# Substitutions in a minibinder against a nucleotidyl transferase domain

The surface this binder covers combines helices bearing leucine, valine and isoleucine, a short strand, and loops with acidic and other polar side chains. It belongs to a polymerase nucleotidyl transferase domain-containing protein from Cyanophyceae.

Target sequence: MGSQVPLIDTLTIELLNALCQQWKIQEFSVFGSIVQGGFSQESDVDCLVRFSEDAEWDLLDVIQLKQKLSDLFGRPVDLIEQESISNPFILRSIKENHRVLYSSHG

The starting design, a helical minibinder of 94 residues: DLLARYRRFLERQLRRAIRAIERIADRSEYFTRAELRRLYAEVLEEFMRDIRLYVEANFPDDGSRDLRREFLREARLIRAELRRMARRFLEALR

Every structure and every effect on binding described here is computed rather than measured. Each candidate is compared with the baseline, the best design up to that point.

## Ala20Lys

With Ala20Lys, the binder is predicted to grip the target far worse. Ala20, in binder helix 1, sits against target Asp58, Leu59 and Leu60, whereas the lysine variant cannot be placed reliably. A long, charged side chain probably does not fit where the chains approach so closely.

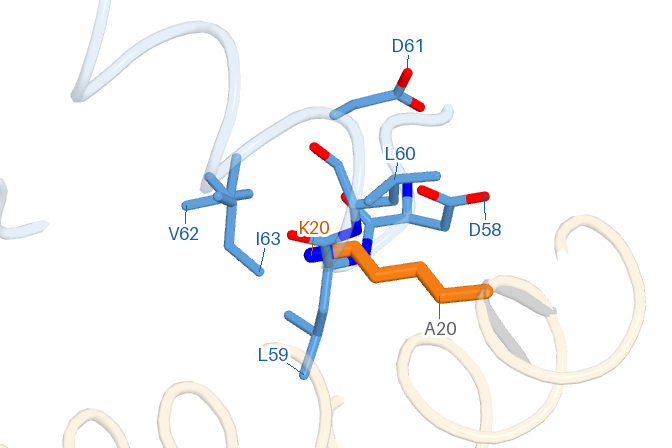
Ala20Lys laid onto the baseline pose, with the old side chain gray, the new one orange and target Asp58 through Ile63 blue. Throughout, dashed lines are the polar contacts of just the one model drawn; the text counts only contacts that most of the models share.

## Gln13Val

For Gln13Val, the predicted call is worse binding. The glutamine, in helix 1, only grazes target Leu59, and valine makes no lasting contact. Other contacts appear, including binder Arg5 with target Ser86, so the interface does not readily explain the decline.

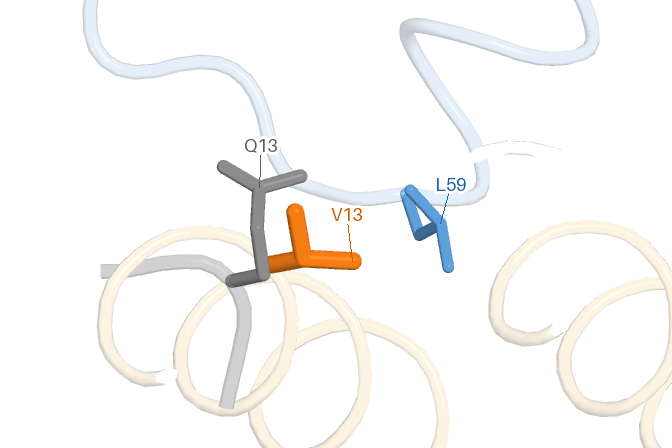
Gln13Val beside target Leu59.

## Arg16His, Glu42Asn and Phe47Ala

Against the target, this candidate is computed to perform far worse than the baseline. In helix 1, binder Arg16 normally hydrogen-bonds to the backbone of target Trp57, lies along Asp58 and Leu59, and forms a salt bridge with Glu81. Binder Glu42 and Phe47, in helix 2, merely brush the target. The variant's position is uncertain. Histidine lacks arginine's reach and dependable charge, making it a plausible cause, though not an isolated one.

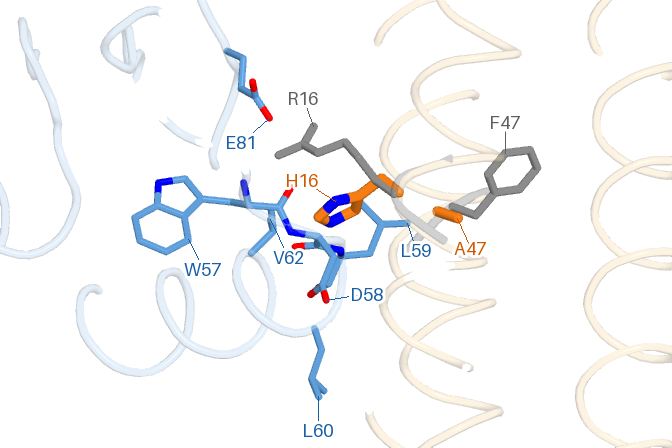
Arg16His and Phe47Ala laid onto the baseline pose, near target Trp57, Asp58, Leu59 and Glu81.

## Arg19Asn, Arg23Met and Tyr54Thr

Given these substitutions, the binder is expected to bind far worse. In the baseline, binder Arg23 pairs with target Asp58 and Asp61, binder Arg19 skims the adjoining target loop, and binder Tyr54 rests on target Ser84. No dependable arrangement emerges for the variant. Removing two positive charges beside an acidic patch may account for much of the loss.

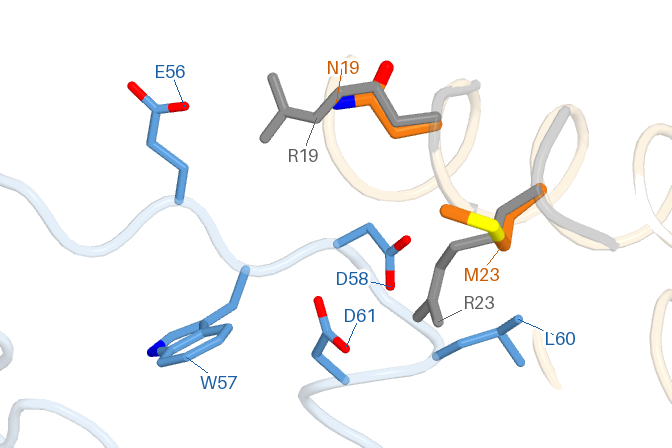
Arg23Met and Arg19Asn with target Glu56, Trp57, Asp58, Leu60 and Asp61.

## Phe9Tyr, Ala20Gly and Arg49Lys

With these substitutions, the binder is predicted to grip better, and all three enter the baseline. Binder Tyr9 keeps the ring's contact with target Ser84. Binder Lys49 lacks the arginine's salt bridge to target Asp78 and remains near the like charge of target Lys66.

Glycine touches the target more lightly than alanine does, while nearby binder Arg19 and Arg23 settle against target Asp58. Removing the methyl group may let helix 1 sit closer, but no single substitution can take the credit.

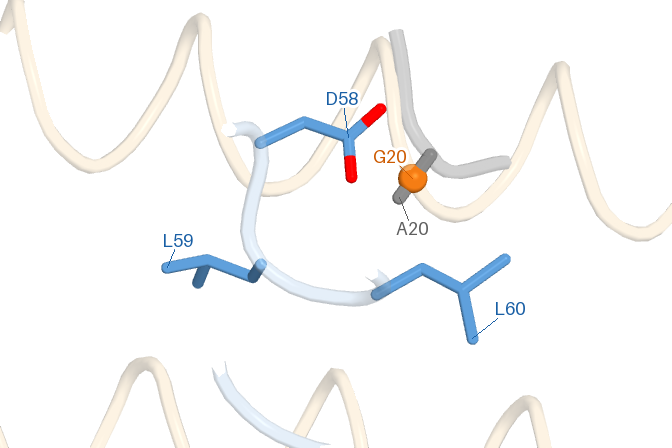
Ala20Gly opposite target Asp58, Leu59 and Leu60.

## Leu2Arg, Ile24Phe and Val43Ile

The computed verdict here is far worse binding. Binder position 2 stays off the interface, and phenylalanine at 24 retains contact with target Leu60. Isoleucine at 43 reaches target Leu59 and Leu60 as well as Ile63, while binder Tyr54 loses a hydrogen bond to target Ser86. The added bulk may disturb how the helices sit, even as it touches more of the target.

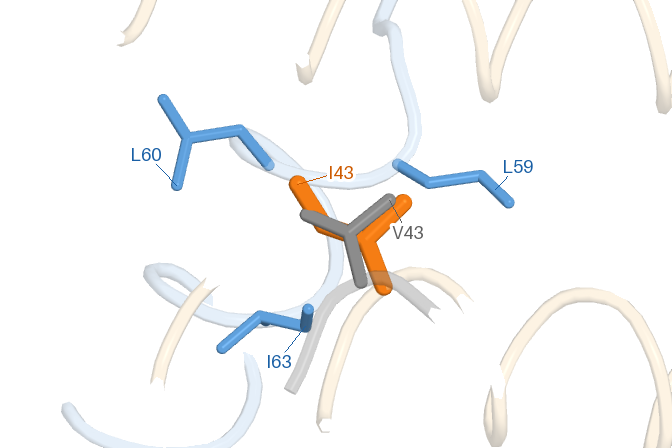
Val43Ile among target Leu59, Leu60 and Ile63.

## Ile24Leu

The Ile24Leu variant is predicted to perform on par with the baseline and is not kept. Either isomer lies against target Leu60, suggesting that this helix 1 position accepts aliphatic side chains of similar size. The hydrogen bond from binder Tyr54 to target Ser86 disappears here too, so its loss alone is unlikely to explain the previous result.

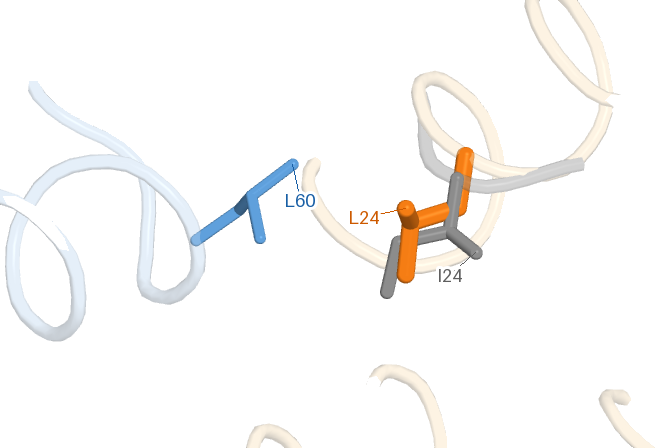
Ile24Leu beside target Leu60.

## Arg12Leu

If the binder is given Arg12Leu, it is predicted to bind worse. The arginine, in helix 1, forms salt bridges with target Glu81 and Glu83, while leucine finds no stable partner. Binder Asn58 also loses its hydrogen bond to target Ser86. A purely hydrophobic side chain seems ill suited to facing these glutamates.

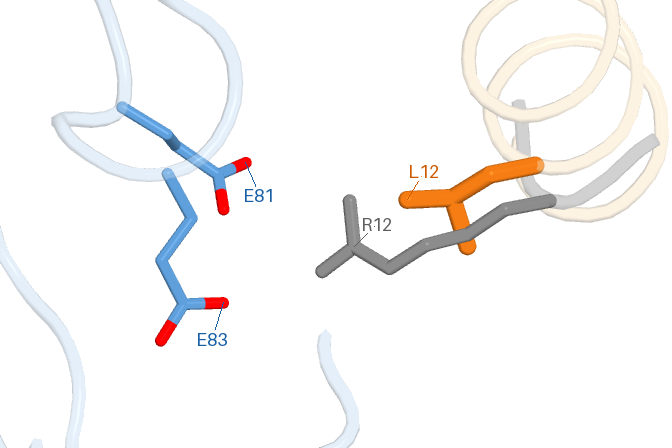
Arg12Leu with target Glu81 and Glu83.

## Tyr9Ser, Val43Leu and Glu46Gln

With this set, the modelled grip is worse. Serine gives up the tyrosine's contact with target Ser84, while leucine at 43 adds target Leu59. Glutamine at 46 turns the salt bridge with target Lys66 into a hydrogen bond and keeps target Val62, but leaves Leu59 and Ile63. Reduced packing at binder position 9 or 46 could be responsible.

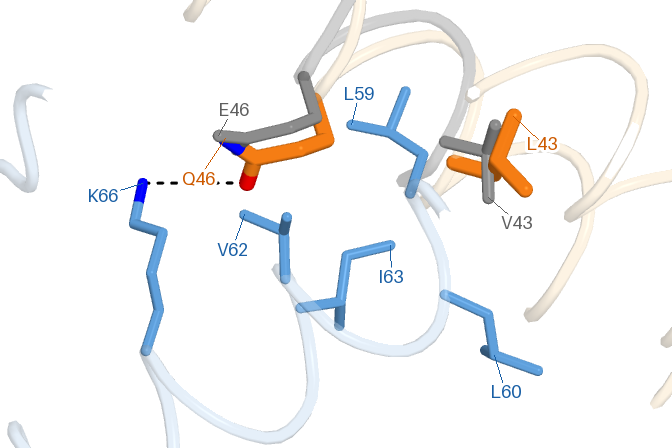
Glu46Gln and Val43Leu near target Leu59, Val62, Ile63 and Lys66.

## Arg5Gln, Arg16Gly and Val43Thr

The prediction for this trio is far worse binding. Before substitution, binder Arg5 just reaches target Ser86, and binder Val43 meets target Ile63. Afterwards, the complex is too uncertain to read. Glycine cannot replace the arginine side chain's links to target Trp57 and Glu81, so suspicion again falls on binder position 16.

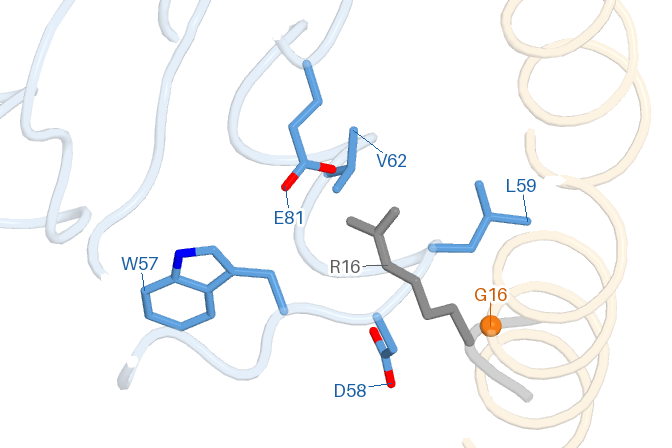
Arg16Gly with target Trp57, Asp58, Leu59, Val62 and Glu81.

## Arg23Glu, Glu46Asn and Leu53Ile

Against the target, this candidate is expected to fare far worse than the baseline. Glutamate at 23 puts a negative charge where arginine pairs with target Asp58 and Asp61, which probably causes repulsion. Helix 2 also gives up Glu46, which spans target Leu59, Val62, Ile63 and Lys66, and Leu53, which meets target Ile80. Without a trustworthy placement, the new contacts are unknown.

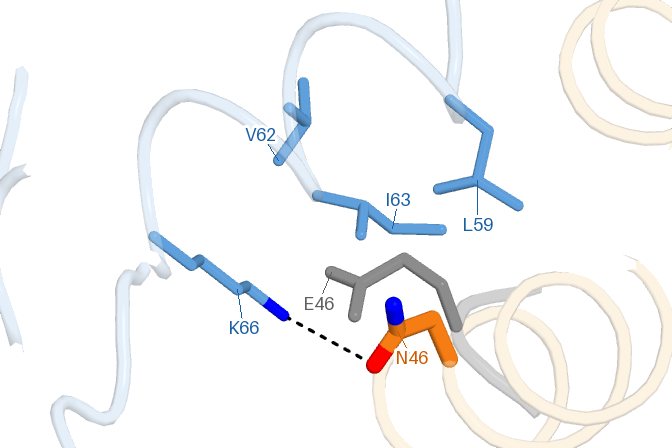
Glu46Asn with target Leu59, Val62, Ile63 and Lys66.

## Tyr9Phe, Glu29Arg and Ala75Gly

Given these changes, the binder is expected to bind worse. Phenylalanine still meets target Ser84, and binder positions 29 and 75 have no consistent partner before or after. Binder Arg19 and Arg23, however, lose their packing against target Asp58. The missing hydroxyl might matter, or glycine might loosen helix 3; the contacts do not settle it.

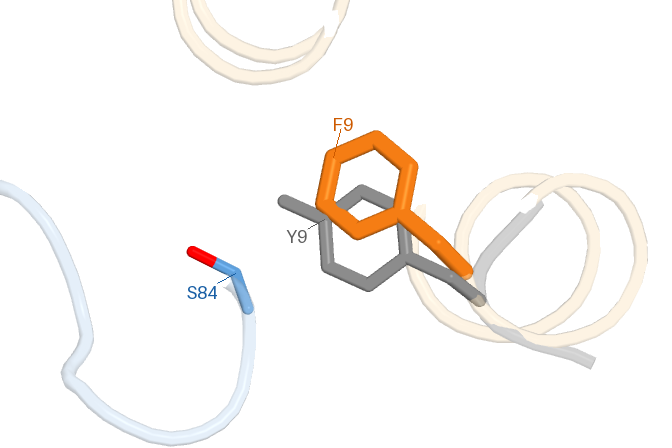
Tyr9Phe beside target Ser84.

## Asp50Asn

With Asp50Asn, the binder is predicted to grip better, and this becomes the baseline. Both side chains, in helix 2, graze target Leu59, and asparagine also brushes target Glu81. Binder Lys49 gains a salt bridge to target Asp78, although binder Tyr54 loses its hydrogen bond to target Ser86. The amide preserves size while removing a negative charge, which plausibly eases repulsion from the target's acidic strand.

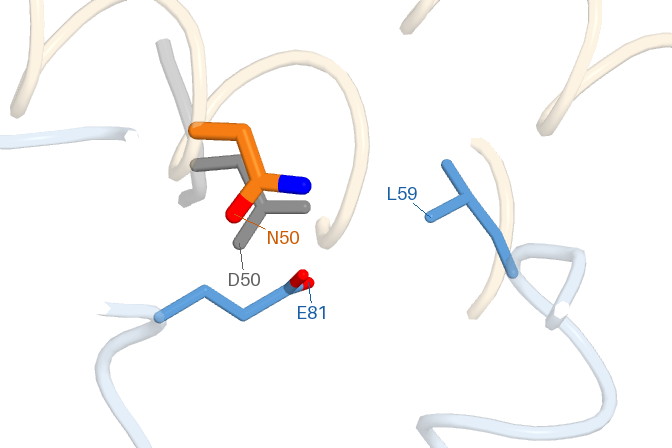
Asp50Asn near target Leu59 and Glu81.

## Ala17Val, Glu42Asp and Glu46Gly

The computed call for this candidate is far worse binding. Valine at 17 makes fuller contact with target Leu59, and aspartate at 42 stays against target Ile63. Glycine at 46, however, abandons target Val62 and Lys66 and scarcely reaches Leu59. It may both uncover the hydrophobic patch and destabilize helix 2.

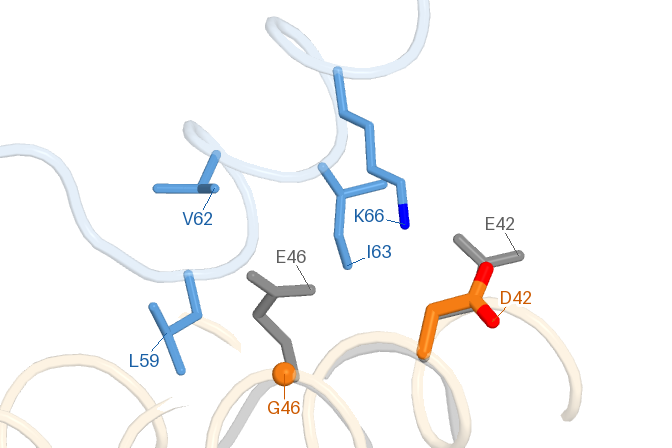
Glu46Gly and Glu42Asp facing target Leu59, Val62, Ile63 and Lys66.

## Ala17Pro, Ile24Leu and Tyr54Phe

This variant is predicted to perform far below the baseline. Beforehand, binder Ile24 meets target Leu60, while binder Ala17 and Tyr54 make only glancing contacts. The variant has no well-defined binding position. Since Ile24Leu alone is neutral in an earlier baseline, proline is a likelier cause: it lacks the backbone amide hydrogen that a helix needs. Tyr54Phe may also contribute.

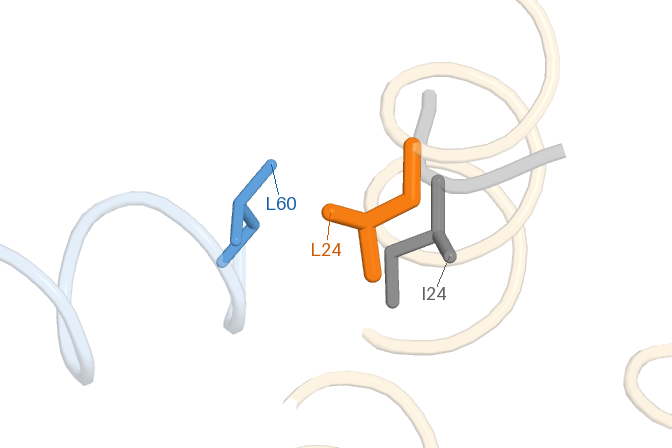
Ile24Leu with target Leu60.

## Glu42Asp, Glu46Ile and Asn58Ser

Given these substitutions, the binder is predicted to bind better, and all three join the baseline. Isoleucine at 46 forgoes the salt bridge to target Lys66 but covers Leu59, Val62 and Ile63. Aspartate at 42 keeps target Ile63, and serine at binder position 58 retains a hydrogen bond to target Ser86 while adding one involving the backbone. Binder Arg19 also gains a salt bridge to target Asp58.

A branched hydrocarbon plausibly suits the hydrophobic patch better than a carboxylate does, though the gain belongs to the set.

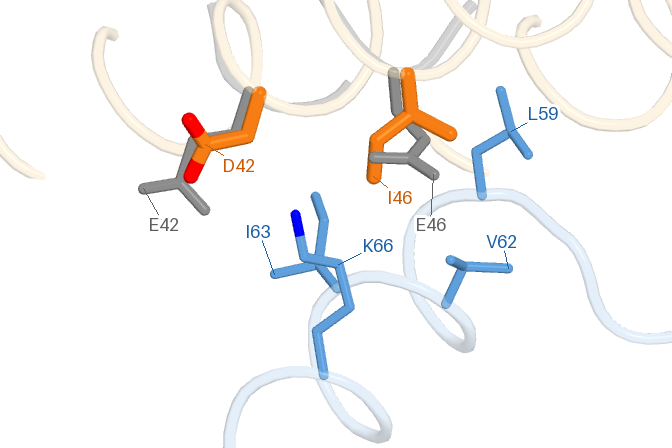
Glu46Ile and Glu42Asp facing target Leu59, Val62, Ile63 and Lys66.

## Arg12His

With Arg12His, the predicted grip is about the same, and the baseline stands. Arginine's salt bridge to target Glu83 gives way to a faint contact. That bridge thus appears dispensable in this baseline. Histidine's polarity may explain why it fares better than leucine, although the two are tested in different backgrounds.

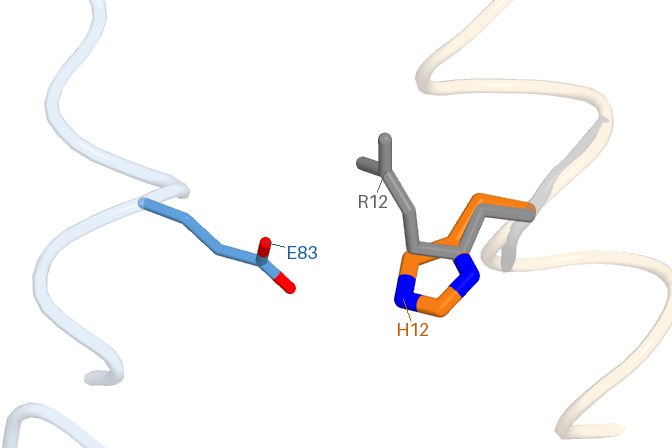
Arg12His beside target Glu83.

## The final design

The best design carries Phe9Tyr, Ala20Gly, Glu42Asp, Glu46Ile, Arg49Lys, Asp50Asn and Asn58Ser. It is predicted to bind far better than the start, with a confidently modelled interface.

Final sequence: DLLARYRRYLERQLRRAIRGIERIADRSEYFTRAELRRLYADVLEIFMKNIRLYVEASFPDDGSRDLRREFLREARLIRAELRRMARRFLEALR

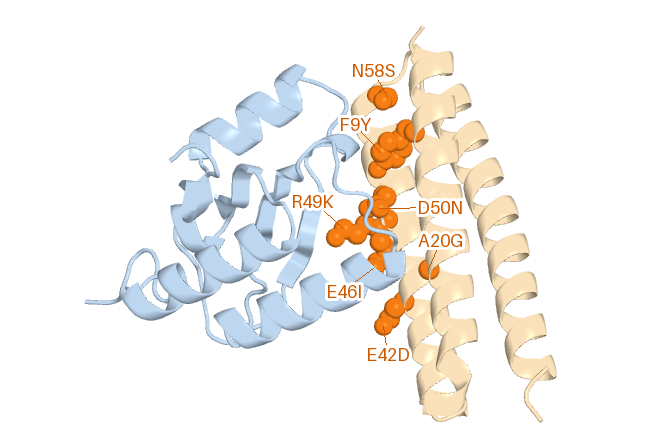
The final complex, with the target pale blue, the binder pale orange and side chains that differ from the start as orange spheres.

## What this target wants from a binder

On helix 1, the predictions favor arginines facing the acidic surface: binder Arg16 for target Glu81 and the Trp57 backbone, binder Arg19 for target Asp58, and binder Arg23 for target Asp58 and Asp61. They also favor a very small residue at binder position 20, isoleucine or leucine at 24, a polar or positive side chain at 12, and probably an aromatic ring at 9.

On helix 2, the favored design covers target Leu59, Val62 and Ile63 with binder Val43 and Ile46, and target Ile80 with binder Leu53. Neutral asparagine is preferred to aspartate at 50, next to the lysine that pairs with target Asp78. Binder Tyr54, Ala57 and Ser58 supply hydrogen bonds to the target loop at Ser86 and Asn87.

The predictions argue against lysine at binder position 20, valine at 13 and leucine at 12. Less directly, because these substitutions come in groups, they discourage removing Arg16 or Arg23, enlarging positions 24 and 43 together, and placing proline at 17 or glycine at 46.